# Varying a nanobody against a Bifidobacterium peptidase-domain protein

The target was a Bifidobacterium protein containing a peptidase S24/S26A/S26B/S26C domain, and the sequence used may cover only that domain.

Target sequence: MTQQSESQAMAHEATLFVMQMAGDSMINAGIHNGDLLIVDRSLAPVPGDVVAAVMDDEIAIKRLVSRAGITILHAENPRYPDYMPSNGASPAIWGIVTDVIHPLISSSDRRTTASANTSTPTTLVPAC

Starting nanobody: QVQLQESGGGLVAAGGSLRLSCAASGNISSIYVMGWYRQAPGKERELVASILSNGTTYYADSVKGRFTISRDNAKNTVYLAMASLKPEDTAVYYCAAMRLRLIGFIPLSEGAYDYWGQGTQVTVSS

Predicted starting complex, target first:
Amino acid sequence: MTQQSESQAMAHEATLFVMQMAGDSMINAGIHNGDLLIVDRSLAPVPGDVVAAVMDDEIAIKRLVSRAGITILHAENPRYPDYMPSNGASPAIWGIVTDVIHPLISSSDRRTTASANTSTPTTLVPAC
Amino acid sequence: QVQLQESGGGLVAAGGSLRLSCAASGNISSIYVMGWYRQAPGKERELVASILSNGTTYYADSVKGRFTISRDNAKNTVYLAMASLKPEDTAVYYCAAMRLRLIGFIPLSEGAYDYWGQGTQVTVSS
Repeated sequence: MTQQSESQAMAHEATLFVMQMAGDSMINAGIHNGDLLIVDRSLAPVPGDVVAAVMDDEIAIKRLVSRAGITILHAENPRYPDYMPSNGASPAIWGIVTDVIHPLISSSDRRTTASANTSTPTTLVPAC
Repeated sequence: QVQLQESGGGLVAAGGSLRLSCAASGNISSIYVMGWYRQAPGKERELVASILSNGTTYYADSVKGRFTISRDNAKNTVYLAMASLKPEDTAVYYCAAMRLRLIGFIPLSEGAYDYWGQGTQVTVSS
């Protein structure tokens, strides 16, 4: 019982994938180079979602857009073209981007963890 | 149905260099993302570097400036050139590959990778 419940919880988390954005194709959606993307493969896509979409033999991050009954894969950057499926069929979706995490410190600027000294202050008060 | 074979590991003095190779064989037409993970004793496996089919690369902070990933698409081989090696680089290095051709993003979760090699030991002596 307990092992099965823990396995079911881990199985749900196994549908979540961490990806890193490389490039600027989604910049106008607030998704920047280096941002972390949480991709969920258990969800059904709907128009308006940001998705990892299959385009021919490639997968890219796009906005799923419906125009005149046709599903279009839209980049949130005018320098990048829309992709329209060749026969009007819905594109295959690998997964849905549910969260974007914009690191305030880059991975190259990471500091030594504070846990090295257990006598340090226990609370940080946000400055406003 | 894809096999990954690492080579080039071994013992090297601190400050030295090694070059790892990972050759893919089998149904390799579907391999578009390749990368290197490492696992030190008692630690979790961590992504070291990856490369997309379009040449986009990722490096862990601990190896930036010292390691270089490259690939030869004609040979379906990825290389990891390791320079300025430190004792903390001691680990088993695993090659990994993903079937899907990714444009503009890099998988960080090891669960996104479909194929794994057996690993090659790198030992850096002080």

The site centred on the target's strand residues Phe17 to Met21 and Glu58 to Ile61, with Trp94 and the loop residues Ala22 and Asp57 nearby. The nanobody met it mainly through CDR3, its third binding loop. Numbering is sequential along each chain rather than following an antibody scheme.

All structures and effects on binding here were computed, reflecting how a structure prediction model judged the interface, and none was measured. Each variant was made from the best design so far, called the reference, and compared with it.

## Ser109→Tyr

Ser109→Tyr made the nanobody less likely to bind, by the model. In CDR3, the serine had rested against the target's Phe17 and hydrogen-bonded to the backbone of Val18, alongside a bond between the two main chains. The variant could not be placed reliably. A bulky ring may not fit where a small polar residue lay so close to a strand.

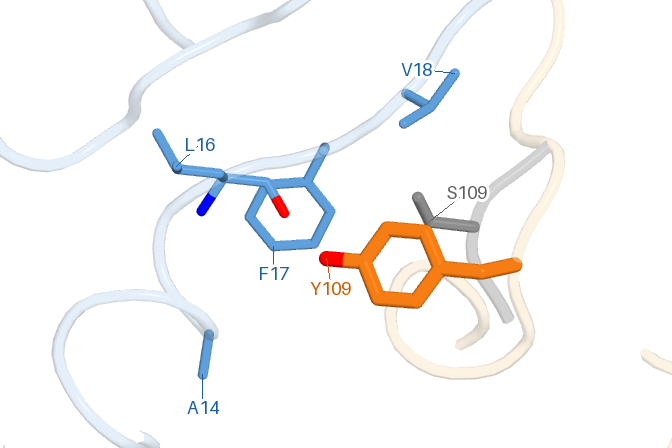
Ser109→Tyr laid onto the reference pose near Phe17 and Val18, with the old side chain gray, the new one orange and target residues blue. Each close-up shows one of several predicted models, with close polar atoms joined by dashes; a bond that most other predictions lack is treated as absent in the text.

## Ala112→Leu

With Ala112→Leu, the modelled interaction became much weaker. This CDR3 alanine had touched the target's Phe17. Leucine is chemically a reasonable partner for an aromatic ring, yet the model found no convincing arrangement of the complex, and the contacts do not say why.

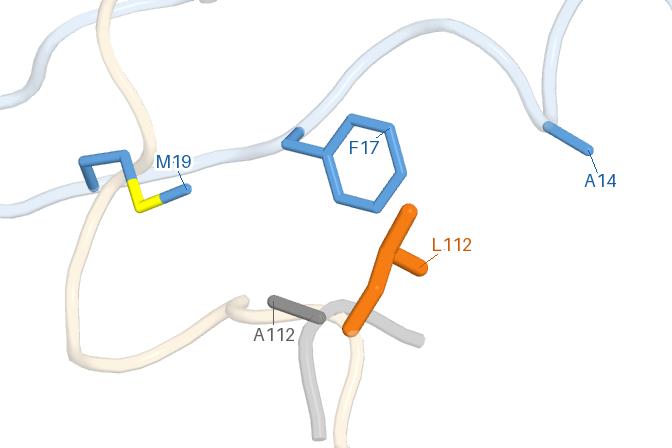
Ala112→Leu superimposed on the reference pose, with the target's Ala14, Phe17 and Met19.

## Leu100→Ile

Leu100→Ile sharply lowered the predicted chance of binding. The leucine, early in CDR3, had leaned on the target's Ile59, and without it the binding mode became uncertain. Isoleucine has the same size and hydrophobic character but branches closer to the backbone, so shape probably mattered here.

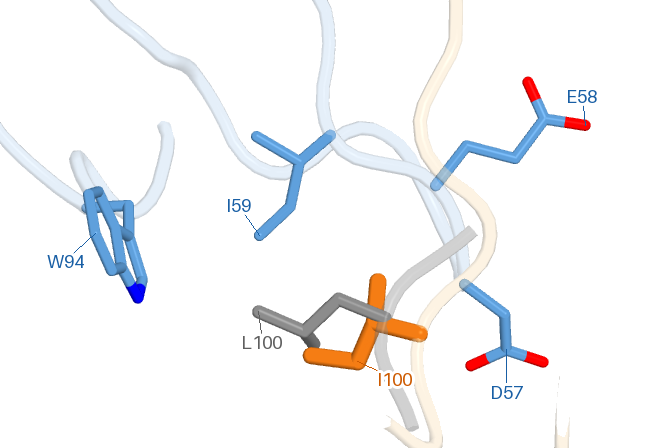
Leu100→Ile beside the target's Asp57, Glu58, Ile59 and Trp94.

## Gly104→Leu and Ile106→Gly

Gly104→Leu together with Ile106→Gly left the modelled interaction far weaker. Both CDR3 residues had bonded backbone to backbone with the target, Gly104 with Ala22 and Ile106 with Gln20. No dependable pose remained. Glycine permits backbone angles that other residues resist, so moving it may have reshaped the loop, though the two effects cannot be separated.

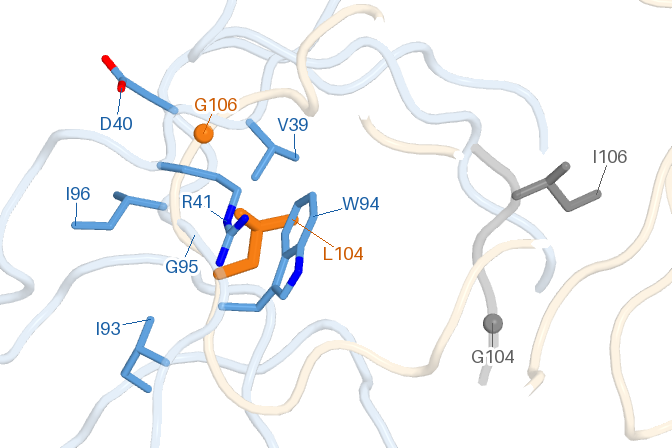
Gly104→Leu and Ile106→Gly overlaid on the reference pose, with target residues including Val39, Arg41, Trp94 and Ile96.

## Arg101→Tyr and Ser109→Gly

The variant carrying Arg101→Tyr and Ser109→Gly was much less likely to bind, according to the model. Arg101 had formed a salt bridge with the target's Glu58 and a backbone hydrogen bond with Ile59, while Ser109 had engaged Phe17 and Val18. Tyrosine lacks the positive charge and glycine the hydroxyl. Either loss might explain why the model could no longer settle on a pose.

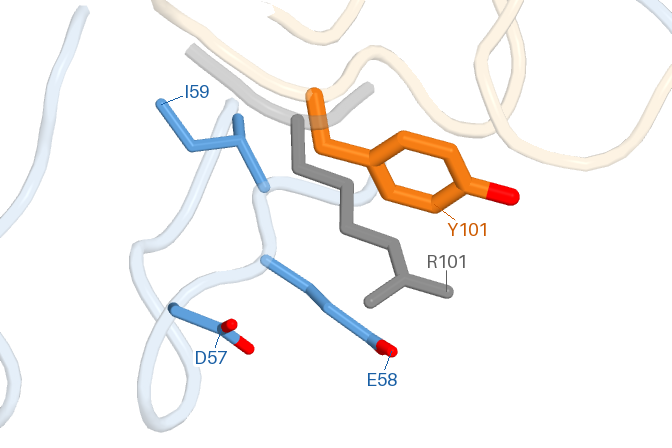
Arg101→Tyr on the reference pose, next to the target's Asp57, Glu58 and Ile59.

## Pro107→Tyr

Pro107→Tyr greatly weakened the modelled interaction. The proline had lain against the target's Met19, between two CDR3 residues that bonded to the target's backbone. The variant had no trustworthy placement. Proline restricts the chain's shape, so the mutation may have loosened this stretch as well as crowding it.

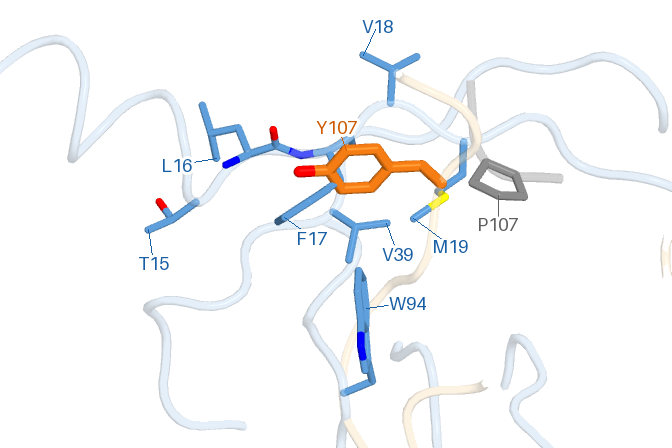
Pro107→Tyr laid over the reference pose, near the target's Phe17, Val18, Met19 and Trp94.

## Met98→Thr and Ala112→Leu

Combining Met98→Thr with Ala112→Leu made the nanobody far more likely to bind, by the model, and this variant became the reference. Met98, near the start of CDR3, had only grazed the target's Trp94, and threonine made no consistent contact. Where Ala112 had touched only Phe17, leucine also reached Met19 and Trp94, covering a hydrophobic patch. The nanobody's Pro107 lost its contact with Met19.

The same leucine had fared very poorly alone, so its effect depended on context. Perhaps the shorter threonine made room for it or let the loop settle differently. Met98→Thr was never tested alone, so the gain belongs to the pair.

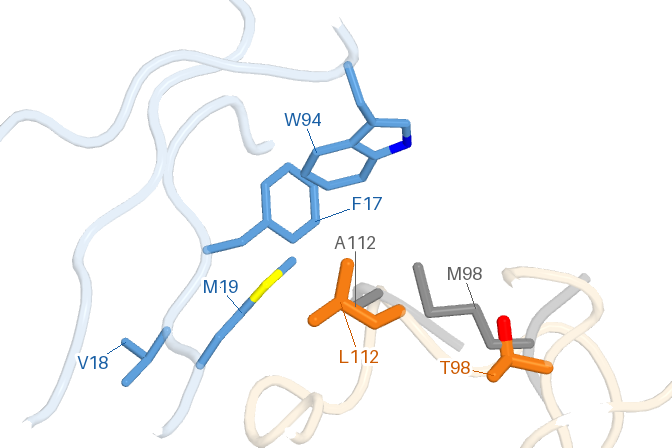
Met98→Thr and Ala112→Leu with the target's Phe17, Val18, Met19 and Trp94.

## Ile103→Tyr

The modelled interaction weakened with Ile103→Tyr. This CDR3 position kept its backbone hydrogen bond to the target's Ile59, but the tyrosine touched Ala60, whereas isoleucine had rested on Glu58. The compact aliphatic side chain apparently suited this strand better than a long aromatic one.

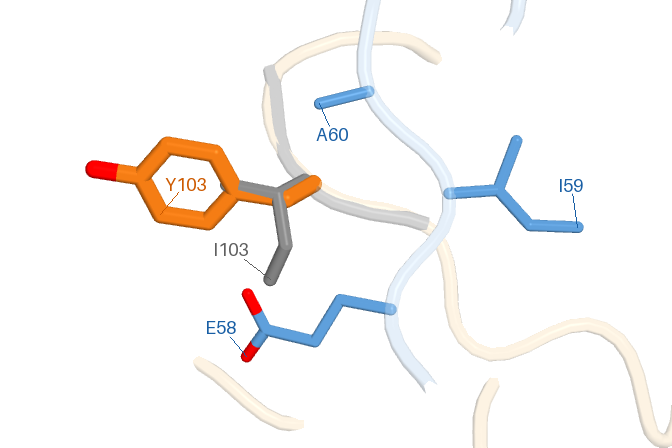
Ile103→Tyr alongside the target's Glu58, Ile59 and Ala60.

## Leu100→Phe and Gly104→Tyr

Leu100→Phe paired with Gly104→Tyr cut the predicted likelihood of binding steeply. In the reference, Leu100 touched the target's Ile59 and Trp94. Phenylalanine kept Ile59 but traded Trp94 for Val54 and Asp57. Tyr104 retained the backbone bond to Ala22 and added contact with Ala60.

Elsewhere, the nanobody's Arg101 gained a backbone bond to Asp57, but Ile103 lost its bond to Ile59, Phe105 left Ala60, and Tyr58 in CDR2 left Gln20. One or both rings seem to have displaced the loop, at a cost the new contacts did not repay.

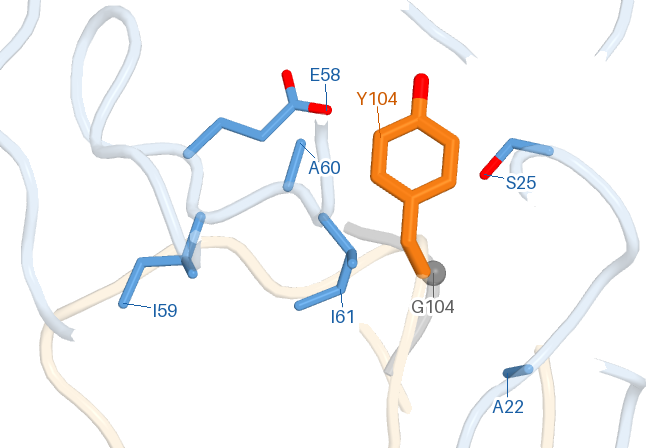
Gly104→Tyr among the target's Ala22, Ser25, Glu58, Ile59, Ala60 and Ile61.

## Leu108→Gly

After Leu108→Gly, the model considered binding much less likely. This CDR3 leucine had spread across the target's Val18, Met19 and Gln20 while bonding to the Val18 backbone. With glycine, the pose was unresolved. Removing the side chain probably cost both hydrophobic cover and the stiffness that helps a chain pair with a strand.

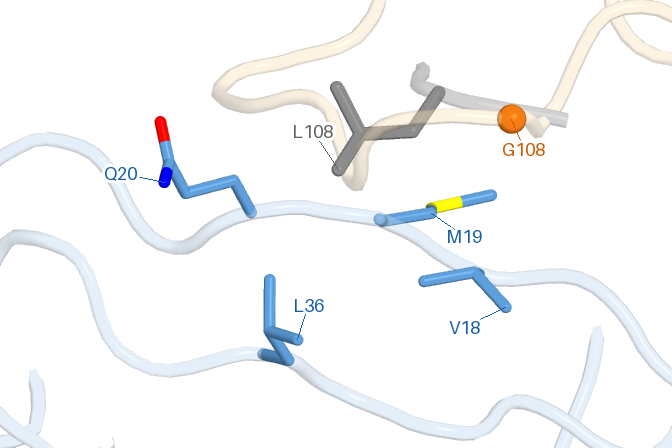
Leu108→Gly placed on the reference pose, with the target's Val18, Met19, Gln20 and Leu36.

## Gly104→Val and Leu112→Ser

Gly104→Val with Leu112→Ser gave a much weaker modelled interaction. No reliable complex emerged to compare with the reference, where Gly104 bonded to the target's Ala22 and Leu112 covered Phe17, Met19 and Trp94. Valine could have strained the loop, and small, polar serine is a poor match for that hydrophobic patch. Either or both could have been responsible.

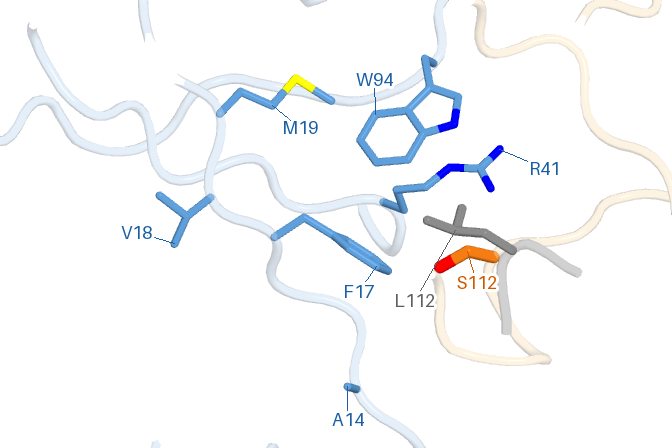
Leu112→Ser near the target's Phe17, Met19, Arg41 and Trp94.

## Arg101→Lys

Arg101→Lys left the predicted chance of binding essentially unchanged, and the reference kept arginine. Lysine preserved the packing and salt bridge with the target's Glu58 and the backbone bond to Ile59, giving up only a contact with Asp57. This suggests that either long, positive side chain could serve.

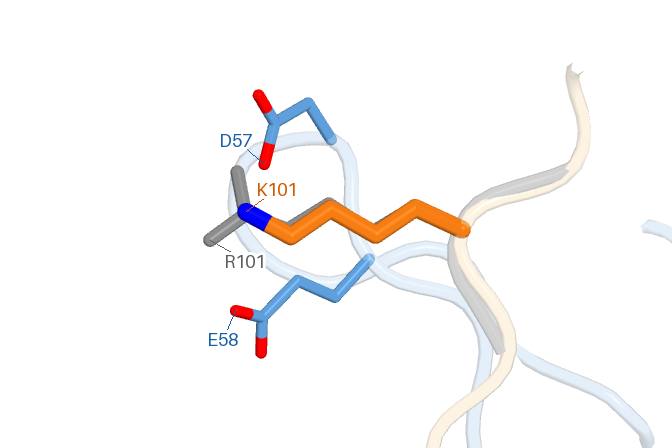
Arg101→Lys facing the target's Asp57 and Glu58.

## Gly104→Lys

By the model, Gly104→Lys made binding far less likely. The backbone bond to the target's Ala22 survived, but the pose shifted. The nanobody's Arg101 lost its salt bridge to Glu58, Ile103 its backbone bond to Ile59, and Tyr58 its contact with Gln20.

This variant isolated position 104, and it agreed with the paired mutations to leucine, tyrosine and valine. The loop probably needed glycine's small size or backbone freedom to lie properly against the site.

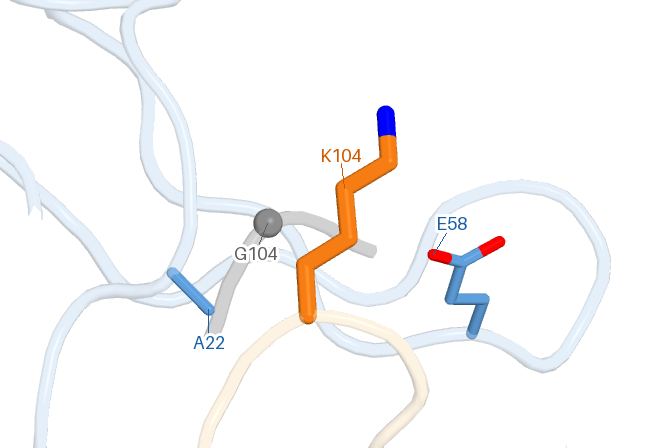
Gly104→Lys with the target's Ala22 and Glu58.

## Arg101→Gly and Leu112→Arg

The modelled interaction weakened drastically when Arg101→Gly accompanied Leu112→Arg. Glycine removed the charge that had paired with the target's Glu58, while arginine put a charge where leucine had covered Phe17, Met19 and Trp94. The model could not dock the variant with confidence. Both changes looked chemically unfavorable, but their shares of the loss are unknown.

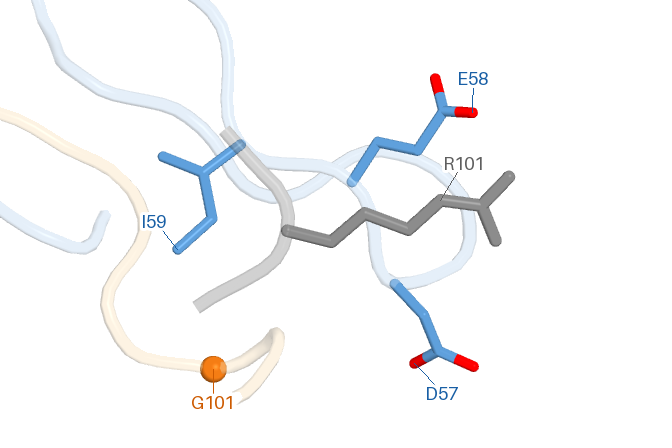
Arg101→Gly mapped onto the reference pose, by the target's Asp57, Glu58 and Ile59.

## Phe105→Ile

Phe105→Ile strengthened the modelled interaction and was carried forward into the reference. In the middle of CDR3, phenylalanine had touched the target's Met19, Ile59, Ala60 and Ile61. Isoleucine kept all of these except Ala60. The contacts alone do not explain the gain, though a smaller, branched side chain may have nested more comfortably among the methionine and isoleucines.

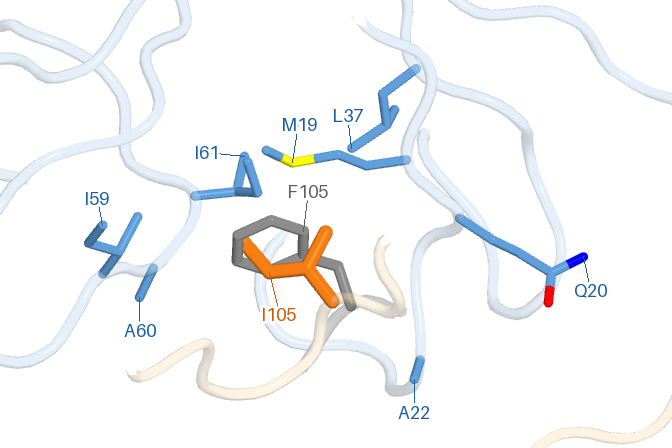
Phe105→Ile amid target residues including Met19, Leu37, Ile59, Ala60 and Ile61.

## Leu100→Tyr

With Leu100→Tyr, the nanobody was less likely to bind, by the model. Like phenylalanine earlier, tyrosine stayed on the target's Ile59 but exchanged Trp94 for Val54 and Asp57. Asp57 also gained a hydrogen bond and packing from the nanobody's Tyr32, and a backbone bond from Arg101. These additions evidently did not compensate. Taken with the isoleucine variant, the result suggests that leucine's particular shape fitted best.

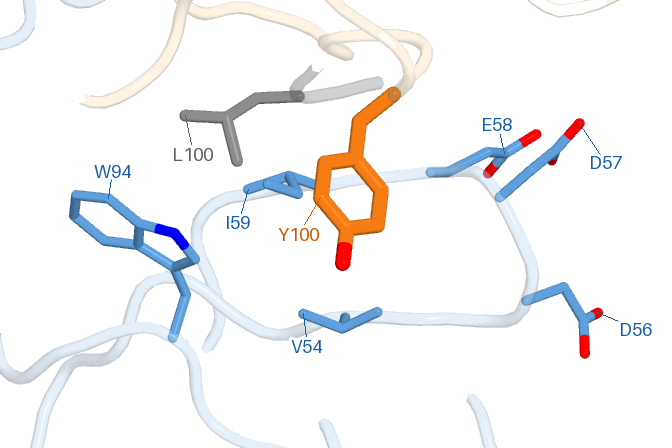
Leu100→Tyr surrounded by target residues including Val54, Asp57, Ile59 and Trp94.

## What the target wants from a binder

The best design carried Met98→Thr, Phe105→Ile and Ala112→Leu. It had a confidently predicted interface and was, by the model, far more likely to bind than the starting nanobody.

Final sequence: QVQLQESGGGLVAAGGSLRLSCAASGNISSIYVMGWYRQAPGKERELVASILSNGTTYYADSVKGRFTISRDNAKNTVYLAMASLKPEDTAVYYCAATRLRLIGIIPLSEGLYDYWGQGTQVTVSS

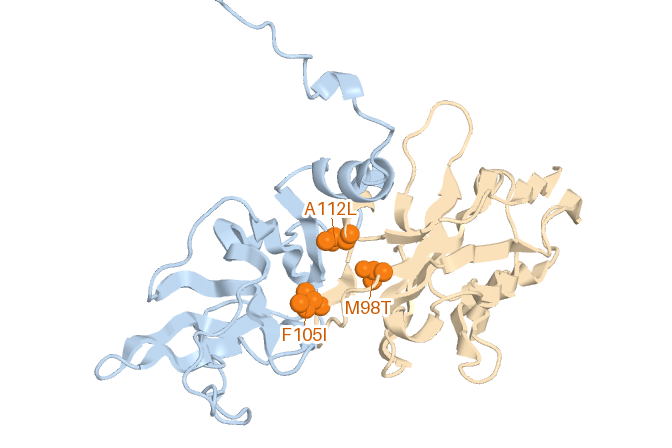
The final complex, with the target pale blue, the nanobody pale orange and side chains that differ from the start as orange spheres.

The predictions favor a CDR3 that pairs with the target's backbone along both stretches of the site. Nanobody residues 101 and 103 bonded to Ile59, residue 104 to Ala22, residue 106 to Gln20, and residues 108 and 109 to Val18.

On that frame, they favor aliphatic side chains: Leu100 against the target's Ile59 and Trp94, Ile103 along Glu58, Ile105 among Met19, Ile59 and Ile61, and Leu108 over Val18 to Gln20. Leu112 suited the patch of Phe17, Met19 and Trp94 when accompanied by Thr98. Position 101 did equally well with arginine or lysine opposite Glu58, while Gly104, Pro107 and Ser109 were best left in place. The nanobody's Tyr58 and Leu102 also made contacts but were not varied.

The predictions argue against aromatic rings at 100, 103, 107 and 109, isoleucine at 100, glycine at 108, and adding a side chain at 104. Losing the charge at 101 or making 112 polar also looks risky, though both were tested only in pairs. Throughout, new contacts were a poor guide on their own, and the model appeared to favor side chains that fitted without disturbing the loop.